User: How can a nanobody grip a site that mixes exposed strand backbone, hydrophobic patches and positively charged arginines? The target is a 3'-5' exonuclease domain-containing protein from Salvia.

Target: MTTTIFHIPCDSRVVRTTVTSVPSVARGWVHCIHRCGAYRRGRLVAGLGVQWVSGQAATLQLCVGSRCLIFQLHHADHCPDVLRGFLLDSNVILVALWDRGVAGMLMNSPHALQVGWLVDVRMAAHQLRGCDRGATMGQLAEEILGIHGMTKDEAVGCSDWEDEELTWEQVQYACHDVLLAYLMALELRFWPE

Starting nanobody: QVQLVESGGGLVQAGGSLRLSCAASGRTFDIIAMAWFRRAPGKEREFVAAINWSSGRTYYTDSVKGRFTISRDHAKNTVSLQMNSLRPEDTAVYYCAADEEGGDPLLDSFSWGQGTRVTVSA

Predicted starting complex, target first:
Amino acid sequence: MTTTIFHIPCDSRVVRTTVTSVPSVARGWVHCIHRCGAYRRGRLVAGLGVQWVSGQAATLQLCVGSRCLIFQLHHADHCPDVLRGFLLDSNVILVALWDRGVAGMLMNSPHALQVGWLVDVRMAAHQLRGCDRGATMGQLAEEILGIHGMTKDEAVGCSDWEDEELTWEQVQYACHDVLLAYLMALELRFWPE
Amino acid sequence: QVQLVESGGGLVQAGGSLRLSCAASGRTFDIIAMAWFRRAPGKEREFVAAINWSSGRTYYTDSVKGRFTISRDHAKNTVSLQMNSLRPEDTAVYYCAADEEGGDPLLDSFSWGQGTRVTVSA
Repeated sequence: MTTTIFHIPCDSRVVRTTVTSVPSVARGWVHCIHRCGAYRRGRLVAGLGVQWVSGQAATLQLCVGSRCLIFQLHHADHCPDVLRGFLLDSNVILVALWDRGVAGMLMNSPHALQVGWLVDVRMAAHQLRGCDRGATMGQLAEEILGIHGMTKDEAVGCSDWEDEELTWEQVQYACHDVLLAYLMALELRFWPE
Repeated sequence: QVQLVESGGGLVQAGGSLRLSCAASGRTFDIIAMAWFRRAPGKEREFVAAINWSSGRTYYTDSVKGRFTISRDHAKNTVSLQMNSLRPEDTAVYYCAADEEGGDPLLDSFSWGQGTRVTVSA
């Protein structure tokens, strides 16, 4: 069981991305988020993503601001209670680009993870800005954020997410997914005030 | 807070080499990683390379892979960027950056140097 910190660039931003299967590291990550001002003011937006192998969730990704967690569910002995609570926290809006089946996959995983408030950013973009329902991540990033060149590499998406050591390409893929969902949600501001 | 000072910039012909250096001072024991970014005229700052401070794991943007090498010296608290096979499109101001433990997740966590100019002539 290992922990690795990556610095993943996206456009002009760099995201400190913690890849870990160690429950205490994931717990520490959530405690850090709990100390941020947006959370203490009662409303936090967090990007959410999951990578699968053979229909089973292998990794859970969370992104807040310039911080990303990639928790390796497949390799973790357990999910810490504070992370379970974060996913259910009514003060946290979880946002995903592709939420079809994510809640079900997390519930049916060995950790039986429940999510509380989850919003599909693609559907919000369609409803609020008229974006194409079939728009790709790259198209939405361009239309909503003005960020160019954000394409998903299908070979990386179909790679082995159960590997103990994720590659740079895998970490970048997973981090970009949740970062862009996070940034789009902040731009769209689709939640009640 | 850490202070960063870059050096080693200059004018070089295409195909040439330069070595950039960045010295960290102040509260250096909290450094998690150091990185190089660059800003070409009229463009936004872009990532070039990073090195994890404890593990030595390195990352590079695609356009510099195989040409640039990032390295660290723990004793001197420095990071270096060896730039080989330079091209005119590498012309930019190069910035050293450090990621430190702590800080607000919602803010840019990097400390930044002043930059050093690299000009690659055709």

Expert: It has to cover the nonpolar surface while giving partners to the polar groups it buries. All structures and binding effects here are model predictions, not experimental findings. Numbering is sequential along each chain rather than by an antibody scheme.

User: Does the variant with N52→L and F110→Y enhance binding?

Expert: No, predicted binding falls sharply. In CDR2, N52 grazes target I5, while F110 in CDR3 rests against target V14. The variant has no reliable pose, and neither mutation can be blamed individually.

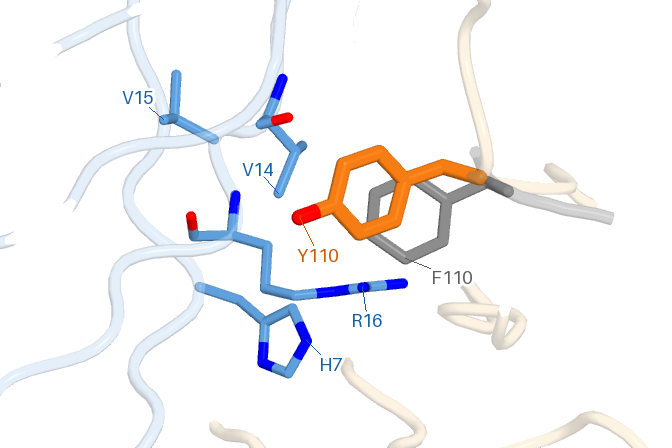
F110→Y, with the old side chain gray, the new one orange, and target H7, V14, V15 and R16 blue. These views use one predicted model apiece and draw its polar contacts as dashes; the text goes by what most predictions agree on, which may be fewer bonds.

User: Good or bad for binding: D99→Y with D104→S?

Expert: Very bad, by prediction. In CDR3, D99 hydrogen-bonds to target H7 and forms a salt bridge with target R16, whereas D104 makes only glancing contacts. Replacing D99's charge with a bulky ring may explain why no convincing complex emerges.

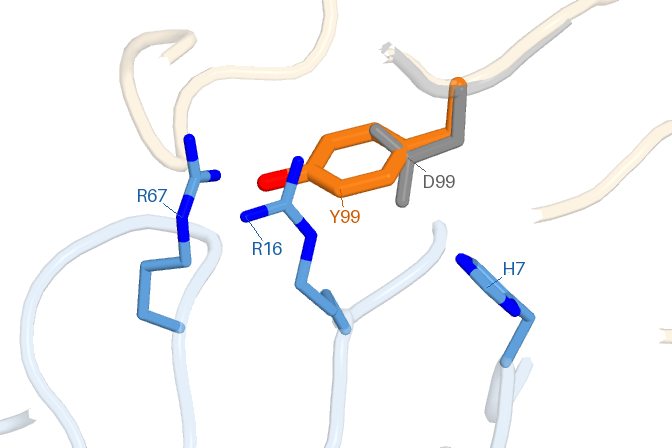
D99→Y overlaid on the earlier pose, with target H7, R16 and R67.

User: Does P105→E with F110→Q improve binding?

Expert: No, it makes modelled binding far worse, leaving the pose uncertain. P105 in CDR3 nestles against target I33, C36 and R67, its backbone hydrogen-bonding to target S66. Both mutations put polar groups where rings provide packing, a plausible cost.

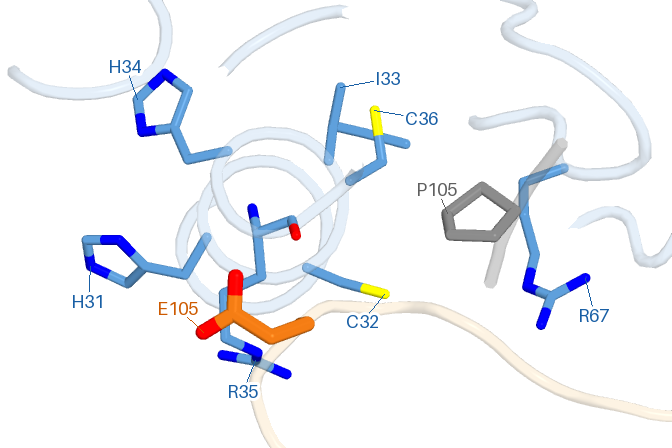
P105→E overlaid on the earlier pose, near target I33, C36 and R67.

User: Does the variant with Y59→P and L107→G enhance binding?

Expert: Yes, it enhances predicted binding and becomes the reference, the design that mutations now build on. In CDR2, P59 keeps tyrosine's contact with target W168 but loses target F6 and the hydrogen bond to target I5's backbone. G107 in CDR3 loses a backbone hydrogen bond to target S66. These losses do not explain the gain.

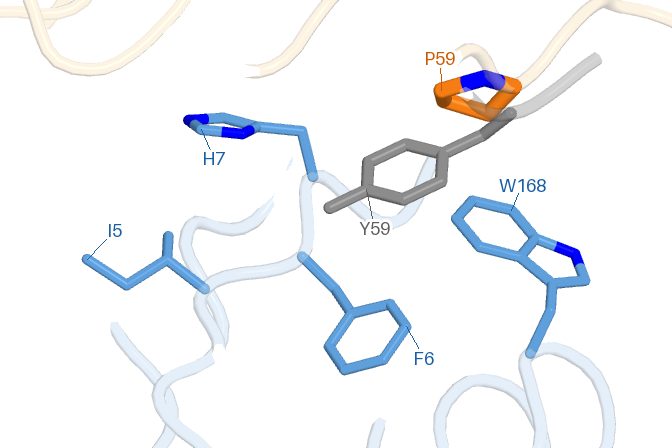
Y59→P with target I5, F6, H7 and W168.

User: Good or bad for binding: D99→E?

Expert: Very bad in the model, with no dependable pose. Glutamate keeps the charge but adds a methylene, suggesting that pairing with target H7 and R16 requires aspartate's shorter reach.

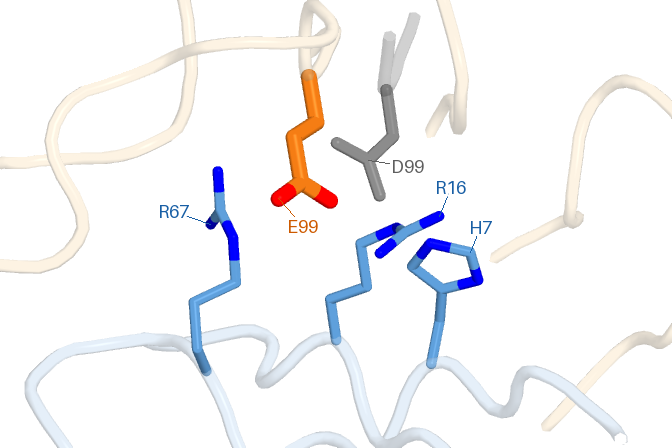
D99→E with target H7, R16 and R67.

User: Does I32→D improve binding?

Expert: No, expected binding is far worse. This CDR1 position trades packing against target I5 for a salt bridge with target R16, which loses its bonds to binder D99 and E100. D99 pairs with target R67 instead. The added acid seems to compete for R16, and new contacts from binder L106 and S109 do not compensate.

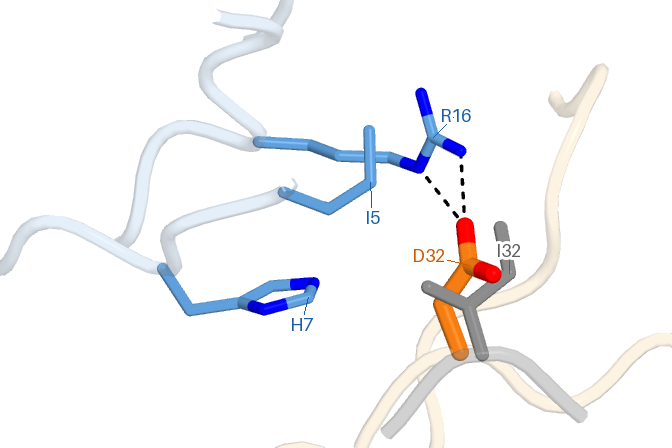
I32→D with target I5, H7 and R16.

User: Does the variant with D99→E and P105→T enhance binding?

Expert: No, it greatly reduces predicted binding and gives no trustworthy pose. Threonine removes the ring lying against target C32, I33 and R67, but D99→E is already damaging alone, so threonine's share is unknown.

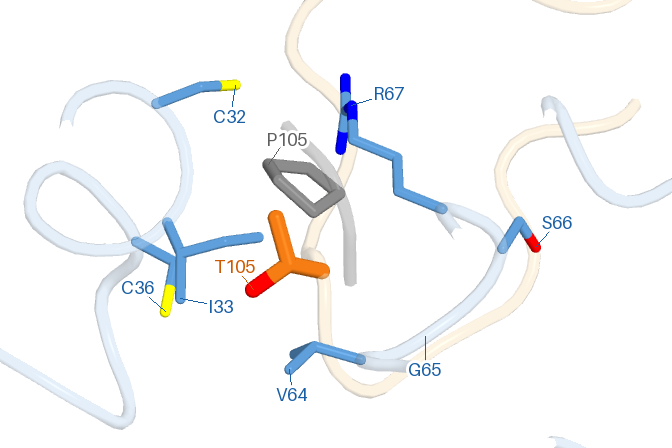
P105→T near target C32, I33, S66 and R67.

User: Good or bad for binding: D99→H?

Expert: Very bad, as computed, and the placement is unresolved. Histidine can hydrogen-bond, but it is larger and mostly neutral, so it probably cannot replace the salt bridge to target R16.

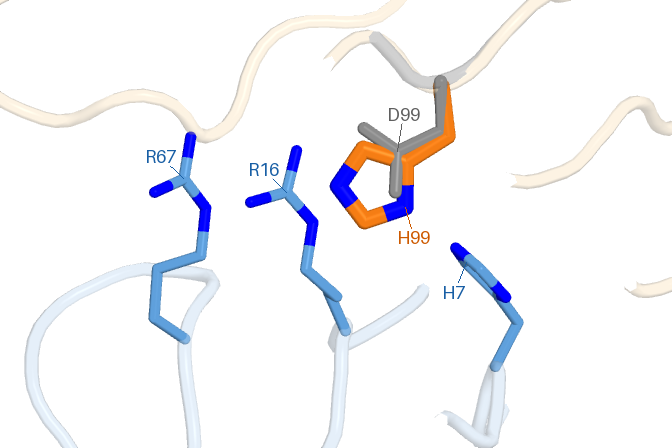
D99→H overlaid on the earlier pose, with target H7, R16 and R67.

User: Does L106→T with F110→Y improve binding?

Expert: Yes, predicted binding improves, and both mutations enter the reference. Packing by binder 106 on target C36 and by binder 110 on target V14 fades to light contact, and binder P105 leaves target I33. Meanwhile, binder D104 gains packing against target C36 and a hydrogen bond to target G37's backbone, so CDR3 may settle more favorably. Tolerance of Y110 here casts suspicion on N52→L in the first variant, although the background differs.

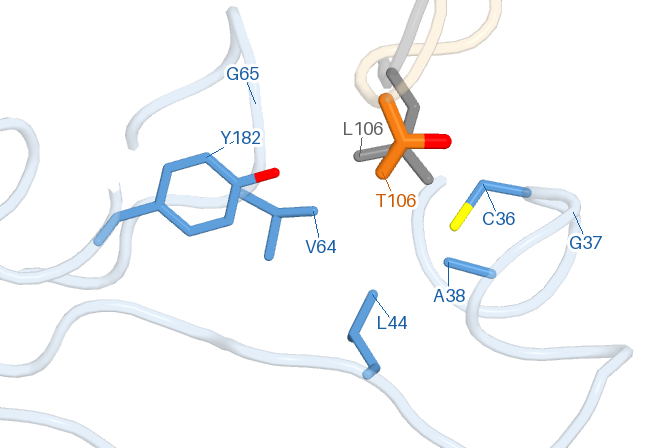
L106→T near target C36, G37, A38, V64 and Y182.

User: Good or bad for binding: A33→D with D104→S?

Expert: Very bad, by prediction, with no credible pose. In CDR1, little A33 fits against target H7, where aspartate may be crowded or poorly solvated. Serine could also disturb D104's new contacts with target C36 and G37. Either or both could be responsible.

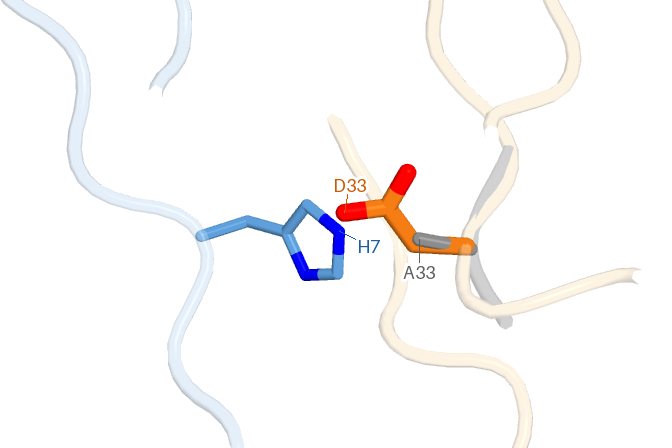
A33→D overlaid on the earlier pose, with target H7.

User: Does R57→S with E100→I improve binding?

Expert: No, it makes modelled binding worse. In CDR2, R57 leans on target F6, while serine finds no lasting contact. Position 100 in CDR3 keeps its backbone hydrogen bond to target R16, making lost packing a plausible, unproven cause.

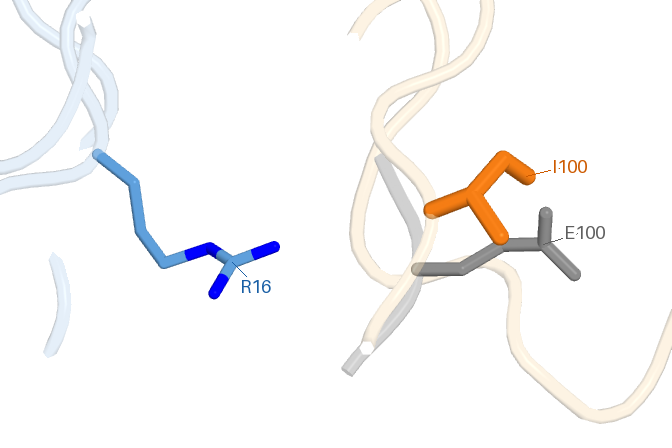
E100→I with target R16.

User: Does the variant with P59→K and P105→S enhance binding?

Expert: No, predicted binding drops steeply, and no clear pose remains. Binder P59 lies against target P9 and W168, and binder P105 against target C36, V64 and R67. Flexible polar replacements may sacrifice both packing and backbone rigidity.

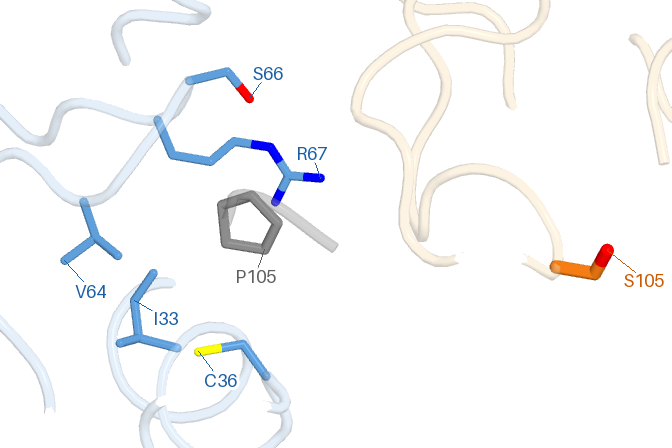
P105→S overlaid on the earlier pose, near target C36, V64, S66 and R67.

User: Good or bad for binding: R57→I with E100→R?

Expert: Good, in the model, and this becomes the reference. Binder 57 shifts from target F6 to target W168, whose indole suits a hydrophobic partner. R100 keeps the backbone bond to target R16, and binder G102 replaces G103 in bonding to target R67. The new packing may help, but neither mutation is tested alone.

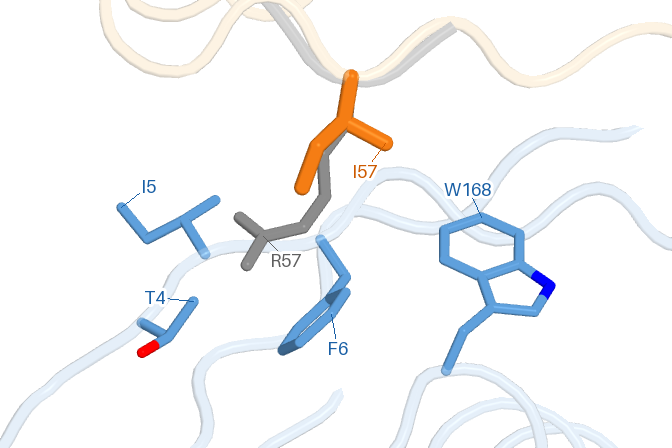
R57→I with target T4, I5, F6 and W168.

User: Does S54→K improve binding?

Expert: Yes, computed binding improves, and K54 joins the reference. Neither side chain at this CDR2 position touches the target consistently, so contacts offer no explanation.

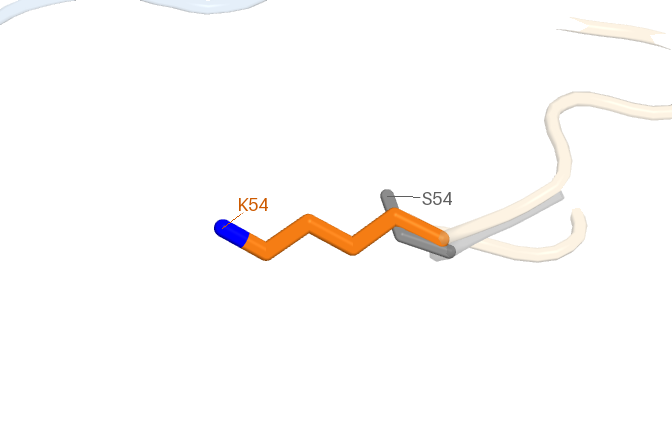
S54→K, with no target residue close enough to draw.

User: Does the variant with N52→F and P105→V enhance binding?

Expert: No, it greatly reduces expected binding, with no reliable placement. Phenylalanine's side chain cannot reproduce N52's hydrogen bond to target I5's backbone. Valine is nonpolar but lacks the ring that fits target I33, C36 and R67. Either loss could matter.

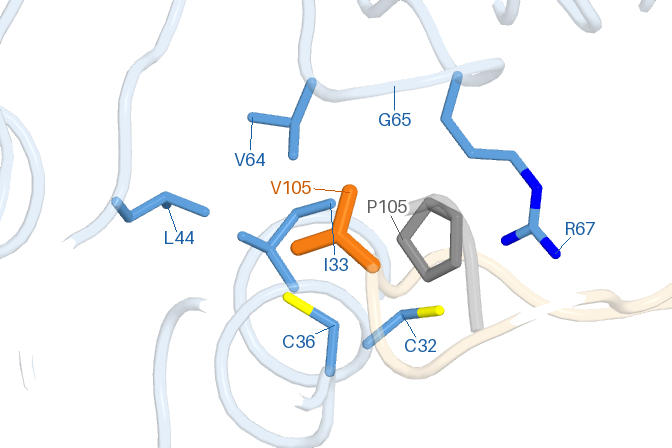
P105→V overlaid on the earlier pose, near target I33, C36 and R67.

User: Which design comes out best overall?

Expert: The one carrying S54→K, R57→I, Y59→P, E100→R, L106→T, L107→G and F110→Y. Its predicted binding is far better than the starting nanobody's, with a confidently modelled interface.

Final nanobody: QVQLVESGGGLVQAGGSLRLSCAASGRTFDIIAMAWFRRAPGKEREFVAAINWKSGITPYTDSVKGRFTISRDHAKNTVSLQMNSLRPEDTAVYYCAADREGGDPTGDSYSWGQGTRVTVSA

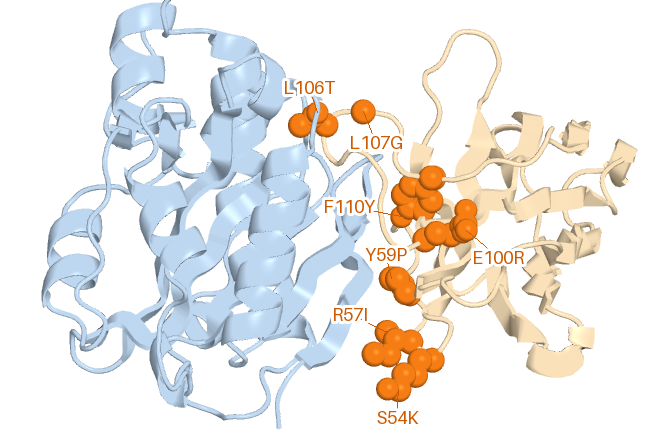
The final complex, with the target pale blue, the binder pale orange and the changed side chains as orange spheres.

User: What does this target want from a binder?

Expert: The predictions most clearly favor aspartate at binder 99, pairing with target H7 and R16, and a hydrophobic residue at binder 32 against target I5. Framework F37 and F47 supply aromatic packing around target V14, while the backbone of binder 100 and 102 bonds to target R16 and R67.

With less certainty, because the mutations come in pairs, they favor nonpolar binder I57 and P59 against target W168, small A33 against target H7, and P105 beside target I33, C36 and R67. Polar N52 and D104 on the binder hydrogen-bond to target backbone. Binder K54 is favored without an evident contact.

On the binder, the predictions argue against lengthening or neutralizing D99 or adding a competing acid at 32, and more tentatively against replacing P105 or making 52 hydrophobic.